A phenylalanine near the C-terminus of the target, a bacterial 4-oxalocrotonate tautomerase, stood out as the aromatic residue in a site made largely of loops and lysine-bearing helices. The starting design was a helical minibinder of 82 residues. All structures and binding effects described here were computed, and none was measured.

Target sequence: MPYLNIKVSGEPSQAICEDVARTLTSLTAELLGKKPELTAVVVESVPVGRWFIGGASLASKDTSSFYLEIKITCGTNTKQQKAEYIRAIFSAMEGLLGKQDEASYIVIHEVNADAWGYQGMTQEYRFIAASNSVGGKL

Starting design: GPDRPMTEEQKAKYIELMRILFEGFFDNPDMAVKELRAIIRENPGGSADEIFRIFADRHDQDYEYRSKHPAYQEILRRVFGR

This is the structural model for those sequences.
């Protein structure tokens, strides 16, 4: 269910991109409790000459950076889970990509259940349908 | 009732039925149950209302909305009304 978009500076190999996508999927499942088979990851590369921190390019700073956006449904994770996720992702990206500039951001977008979905259905529709089934099981 | 401290038997029943409810909302209901158990452990004299309010607050859920859901109200009836 979550959608992840990560920008990585430079020109990571296909093998590194695959390792990034696999690691993101695993941490999202382990720390946020999301289904791996419904976790979508898009990896983009950005040349170091077009990425700026403090007004200087990564090329001129001789450093690397990444930027992660993840979309999840509101109310499905605790503050502590989100804090640990941000910490673990940064650490994992440094393990895969080498040292990252401290201004590498991770943004958790919490989306109202009626404002997004997959397979043509909102998350709210899926919750209502599942809630009716649970009522029958009680 | 749901506004009074739960007995150990009521806690066990509440957790059992809440897990069924969590299957409709969480991809990993066991993770949500782990949080619920932790809240109960941290609040040993807690009522179901108090425990659920804390759970909702931690997840940034609207307690008033969630607590009025028919499936949740049925859980309360089974734990306290039988």
């Amino acid at each position: 269910m979550p959608y992840l978009n990560i920008k990585v500076s430079g020109e990571p190999s296909q093998a590194i991109c695959e390792d990034v996508a696999r690691t993101l999927t695993s941490l999202t499942a382990e720390l946020l409790g999301k289904k791996p088979e419904l976790t979508a990851v898009v990896v983009e590369s950005v040349p170091v000459g077009r990425w700026f921190i403090g007004g200087a390019s990564l090329a001129s700073k001789d450093t690397s950076s990444f930027y992660l956006e993840i979309k999840i449904t509101c109310g499905t994770n605790t503050k502590q889970q989100k804090a640990e996720y941000i910490r673990a992702i940064f650490s994992a990206m440094e393990g895969l990509l080498g040292k990252q500039d401290e201004a590498s951001y991770i943004v958790i977008h919490e989306v109202n259940a009626d404002a997004w979905g997959y397979q043509g259905m909102t998350q709210e529709y899926r919750f209502i349908a599942a809630s009716n089934s649970v009522g029958g099981k009680l | 009732g749901p506004d009074r401290p739960m007995t150990e038997e009521q806690k066990a029943k509440y957790i059992e039925l809440m897990r069924i409810l969590f299957e409709g909302f969480f991809d990993n209901p066991d993770m949500a149950v782990k949080e619920l158990r932790a809240i109960i452990r941290e609040n040993p004299g807690g009522s179901a209302d108090e425990i659920f309010r804390i759970f909702a607050d931690r997840h940034d859920q609207d307690y008033e909305y969630r607590s009025k859901h028919p499936a949740y109200q049925e859980i309360l009836r089974r734990v306290f009304g039988r």

Each candidate carried one substitution in the best design so far and was compared with that design.

## Candidate 1: E74P

E74, in the binder's fifth helix, rested against target L138 and was replaced by proline. The variant and the starting design were predicted to bind about equally, so E74 stayed. Proline only grazed L138, suggesting that this contact contributed little.

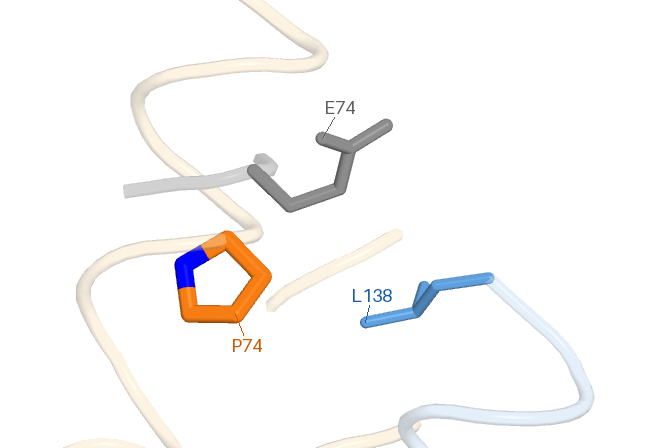
E74P beside target L138, with the old side chain gray, the new one orange and the target's residues blue. The close-ups each come from a single predicted structure, whose polar contacts are dashed; the text goes by what most predictions agree on, which may be fewer bonds.

## Candidate 2: D27E

Binder loop residue D27 touched target M1, K34 and K35 and hydrogen-bonded to the K35 backbone. Per the model, D27E probably enhanced recognition of the target, and it was carried forward. Glutamate kept those contacts and added a hydrogen bond to the M1 backbone, although binder H59 left target G75. The extra methylene likely gave the carboxylate the necessary reach.

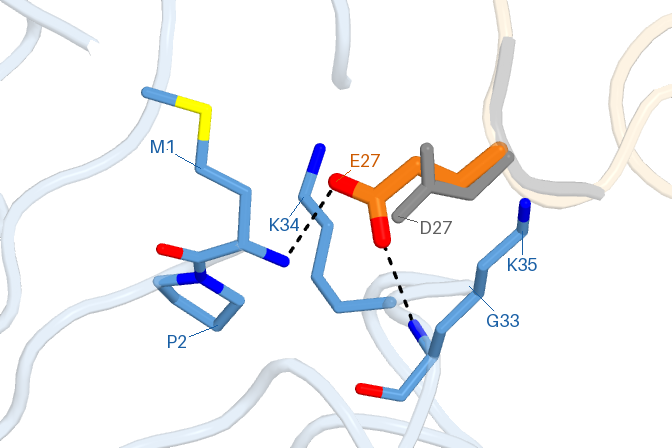
D27E with target M1, P2, G33, K34 and K35.

## Candidate 3: E35K

E35K reversed the charge of a residue in the binder's second helix that lay against target T78. It greatly weakened predicted binding and was dropped. The lysine could not be placed with confidence, so contacts offered no explanation. Repulsion from the target's lysines around T78 was one possibility.

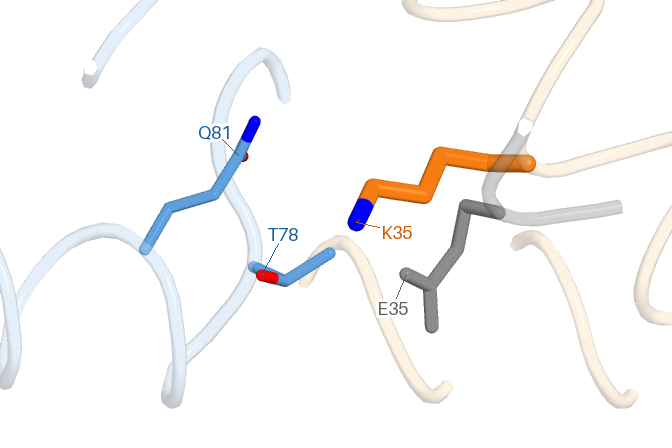
E35K with target T78 and Q81.

## Candidate 4: Y65R

Y65, in the binder's fourth helix, had no lasting contact with the target. The Y65R variant was predicted to bind tighter and became the best design so far. Arginine found no stable partner either, leaving the gain unexplained.

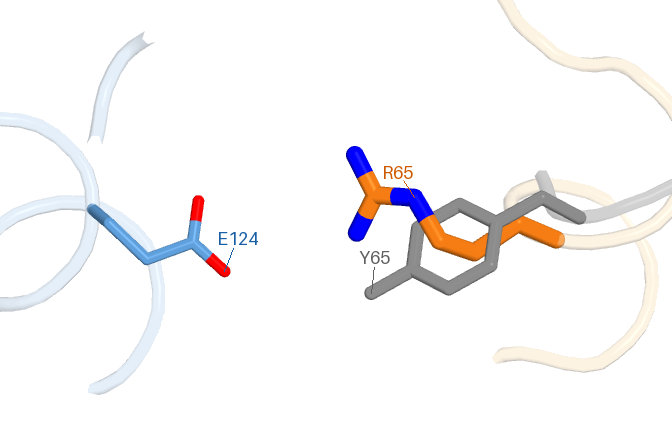
Y65R with target E124.

## Candidate 5: F26H

Binder loop residue F26 leaned on target T76. In the model, F26H severely impaired recognition, and phenylalanine stayed. Histidine held no steady contact. Neighbouring E27 gained a salt bridge to target K34 but lost its backbone hydrogen bonds to M1 and K35 and its packing against K35. The smaller, more polar ring apparently failed to keep the loop seated.

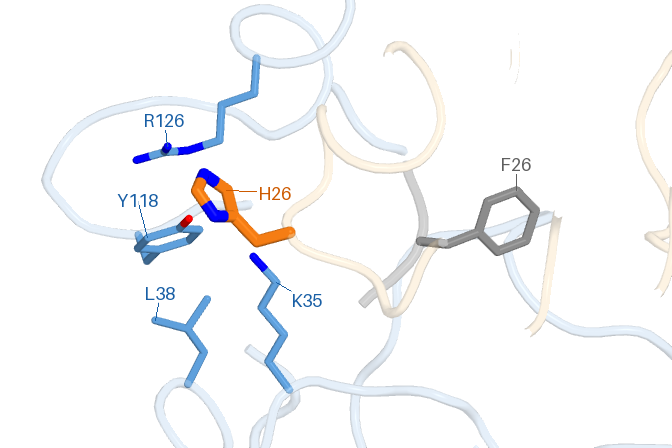
F26H, with the old binder laid onto the new pose, near target K35, L38, Y118 and R126.

## Candidate 6: F26V

F26V exchanged the same ring on target T76 for a short, branched hydrophobic side chain. It sharply weakened computed binding and was discarded. Valine made no lasting contact, binder F25 came away from target G75 and T76, and binder E27 lost its hydrogen bond to target M1. Hydrophobic character alone seemed insufficient without phenylalanine's size and shape.

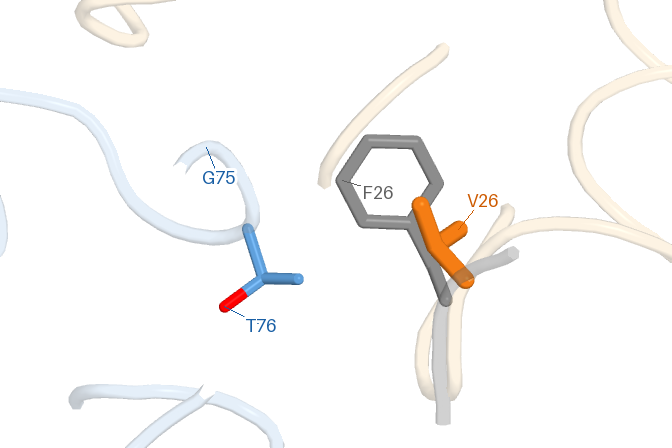
F26V with target G75 and T76.

## Candidate 7: E27D

E27D restored the binder's original aspartate where glutamate touched target K34 and bonded to the M1 and K35 backbones. Against the best design so far, the variant was predicted to bind more weakly, so E27 remained. Aspartate kept the K35 bond but missed the one to M1, supporting the idea that reach mattered.

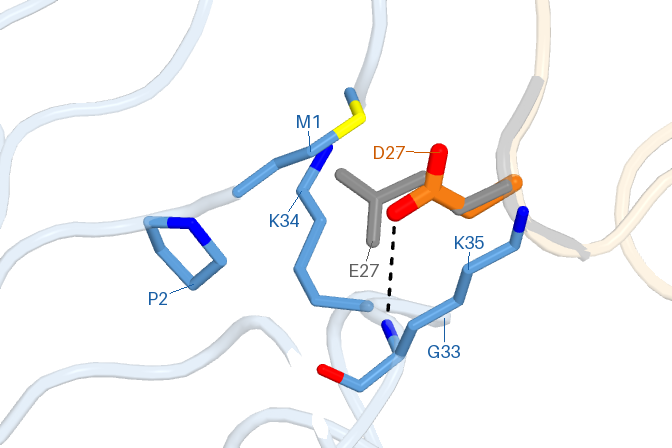
E27D with target M1, P2, G33, K34 and K35.

## Candidate 8: D60E

Binder loop residue D60 formed salt bridges with target K79 and K82, close to the like-charged target E110. Per the model, D60E probably left recognition intact, and it was not adopted. Glutamate still bridged to K82 and stayed near E110, but merely touched K79. Either acid appeared to suit this lysine patch.

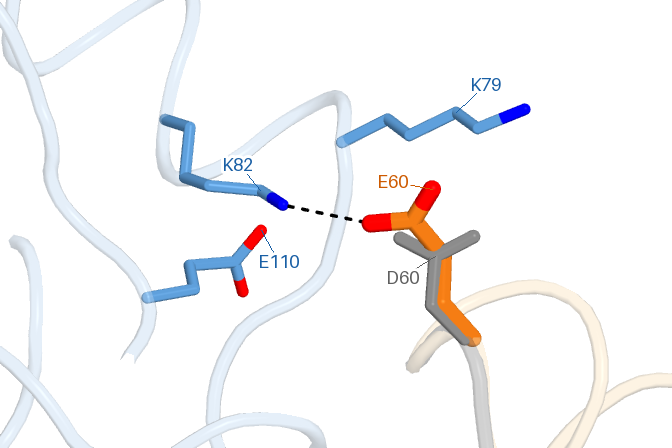
D60E with target K79, K82 and E110.

## Candidate 9: E35D

E35D shortened the binder's second-helix acid that rested on target T78. It weakened predicted binding and was set aside. Aspartate traded that contact for a hydrogen bond to target Q81, while binder R65 gained a salt bridge to target E124. Since lysine had also fared poorly, the position probably needed glutamate's length as well as its charge.

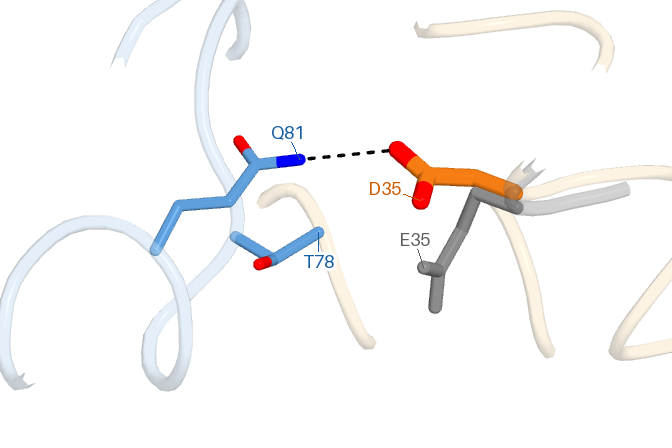
E35D with target T78 and Q81.

## Candidate 10: Q61M

Binder loop residue Q61 lay against target G75 and hydrogen-bonded to its backbone. The Q61M variant was computed to bind tighter than the best design so far and replaced it. Methionine gave up the hydrogen bond but still covered G75. Binder L21 now met target F127, and binder R65 formed a salt bridge with target D114 and touched E124. A flexible nonpolar side chain may have fitted the exposed glycine better, letting nearby helices settle.

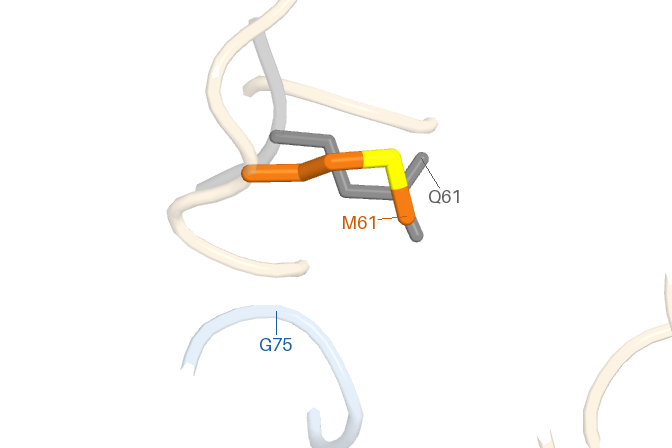
Q61M with target G75.

## Candidate 11: F26N

F26N put a small amide in place of the binder's loop ring on target T76. The model indicated much poorer recognition, and the substitution was rejected. Asparagine had no stable contact. Binder F25 lost target G75, E27 lost its bond to target K35, and R65 no longer lay against target E124. New contacts between binder R78 and target G135 apparently could not offset a loosened loop.

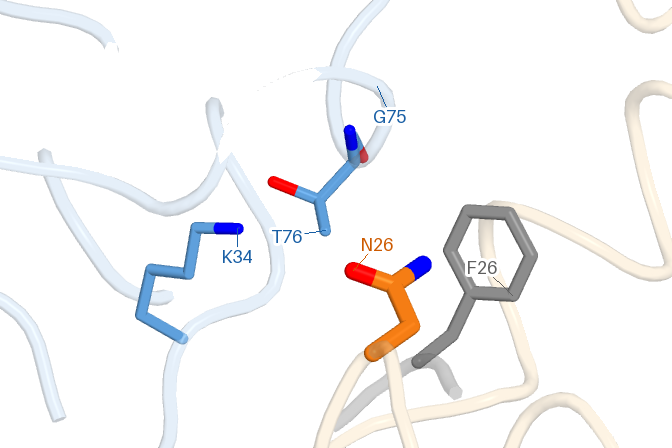
F26N with target K34, G75 and T76.

## Candidate 12: E23D

E23, in the binder's first helix, formed a salt bridge with target K137. E23D left predicted binding essentially unchanged, and E23 was retained. The shorter acid no longer engaged the target, so the bridge probably added little, as is common for ion pairs exposed to water.

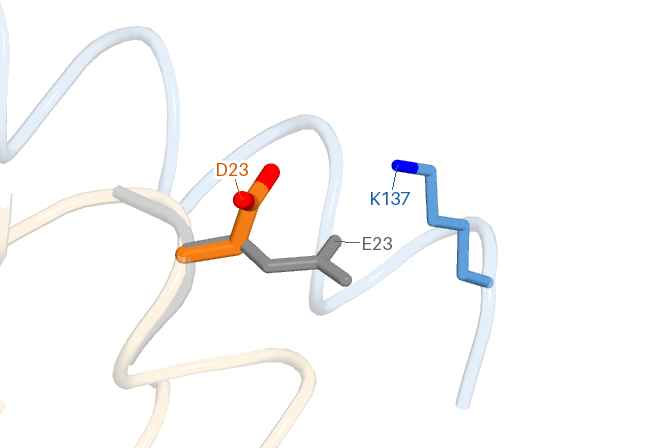
E23D with target K137.

## Candidate 13: R66N

R66, in the binder's fourth helix, paired with target E124 and lay against F127. The R66N variant was predicted to bind more weakly and was not kept. Asparagine reached neither residue. Binder L21 also left F127, and R65 lost its bridge to target D114 and its packing on E124. Arginine's length and charge likely supported this whole patch.

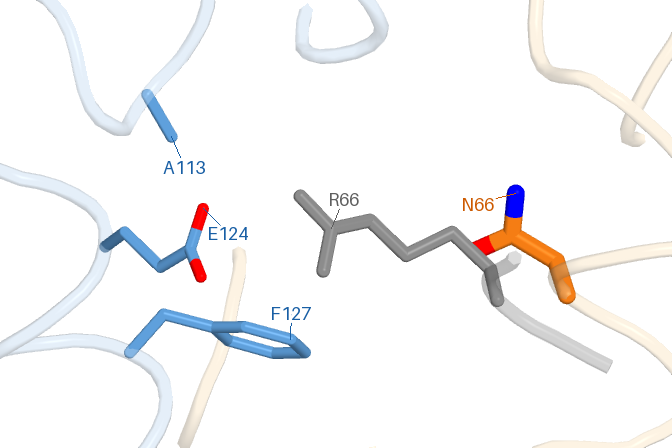
R66N with target A113, E124 and F127.

## Candidate 14: R58Q

R58, in the binder's third helix, shared a backbone-to-backbone hydrogen bond with target K79. According to the model, R58Q probably made little difference to recognition, so R58 stayed. Glutamine made the same bond, presumably because this main-chain interaction did not depend on the arginine side chain.

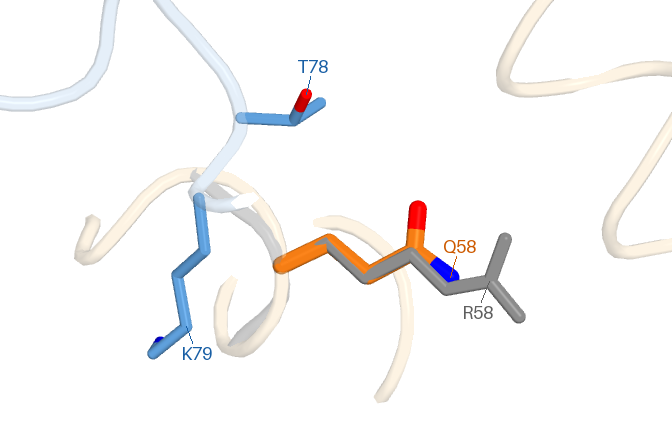
R58Q with target T78 and K79.

## Candidate 15: F26D

F26D introduced a negative charge where the binder's loop phenylalanine met target T76. It greatly weakened modelled binding and was dropped. Aspartate instead lay against target K35, L38 and Y118, with a salt bridge to K35 and a hydrogen bond to Y118. Binder F25 exchanged target G75 for T73 and Q123, and E27 exchanged its bonds to the target backbone for a salt bridge with K34. The loop seemed to have shifted, and its new contacts did not compensate.

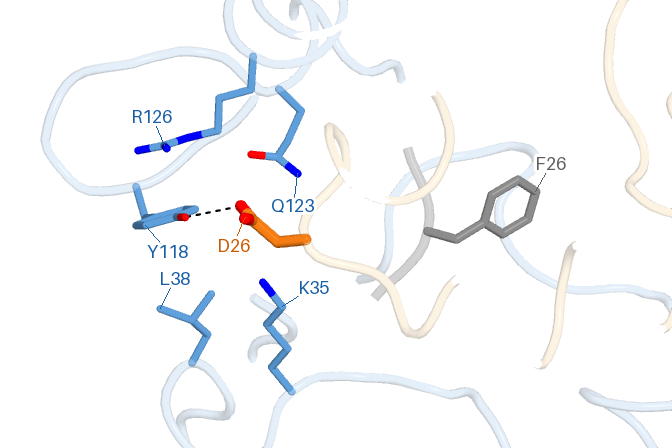
F26D, with the old binder laid onto the new pose, near target K35, L38, Y118, Q123 and R126.

## Candidate 16: E74F

E74F placed an aromatic ring where the binder's fifth-helix glutamate touched target L138. The variant was expected to bind more weakly than the best design so far, and E74 remained. Phenylalanine contacted both G135 and L138 of the target, so lost contact did not explain the result. As proline had been tolerated, the ring's bulk was a likelier cause than the missing charge.

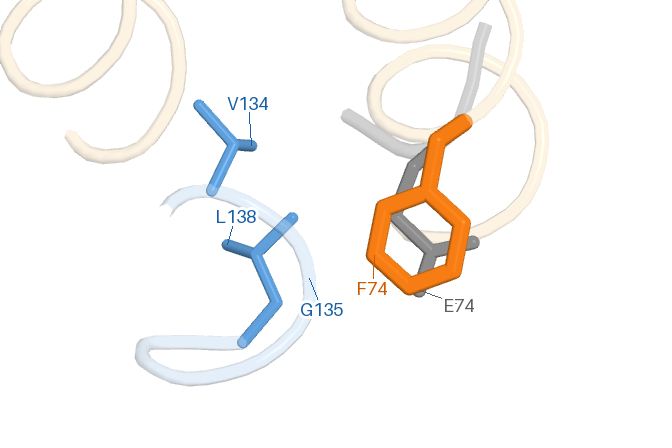
E74F with target V134, G135 and L138.

## The resulting design

The best design overall carried D27E, Y65R and Q61M. It was predicted to bind far better than the starting design, and its interface was modelled with confidence.

Final sequence: GPDRPMTEEQKAKYIELMRILFEGFFENPDMAVKELRAIIRENPGGSADEIFRIFADRHDMDYERRSKHPAYQEILRRVFGR

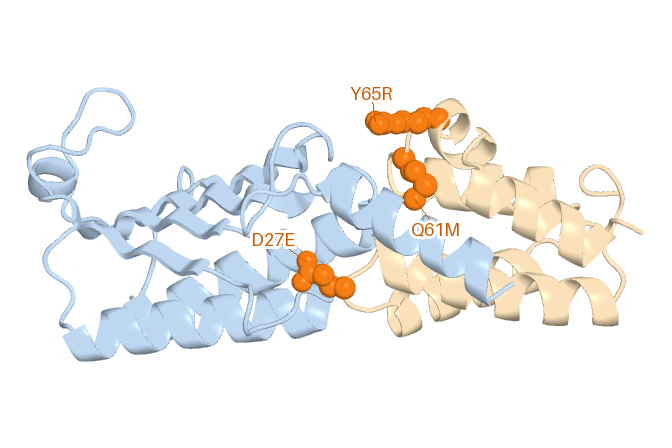
The whole final complex, with the target pale blue, the binder pale orange and the side chains that differ from the start as orange spheres.

## What the target wanted from a binder

The predictions most strongly favored phenylalanine at binder position 26, against target T76, where it appeared to hold F25 and E27 in place. They preferred glutamate to aspartate at position 27, to reach the target's M1 and K35 backbones, and at position 35, against target T78. Methionine was preferred to glutamine at position 61, over target G75. Arginine was favored at positions 65 and 66, which in the final complex together met the target's acidic D114 and E124 and the F127 ring.

The predictions accepted either acid at binder positions 23 and 60, glutamine at 58 and proline at 74. They argued against smaller or polar residues at 26, lysine at 35, shortened acids at 27 and 35, a short neutral side chain at 66 and a bulky ring at 74. Added contacts alone were no guarantee of better predicted binding, particularly when the loop around F26 lost its original ones.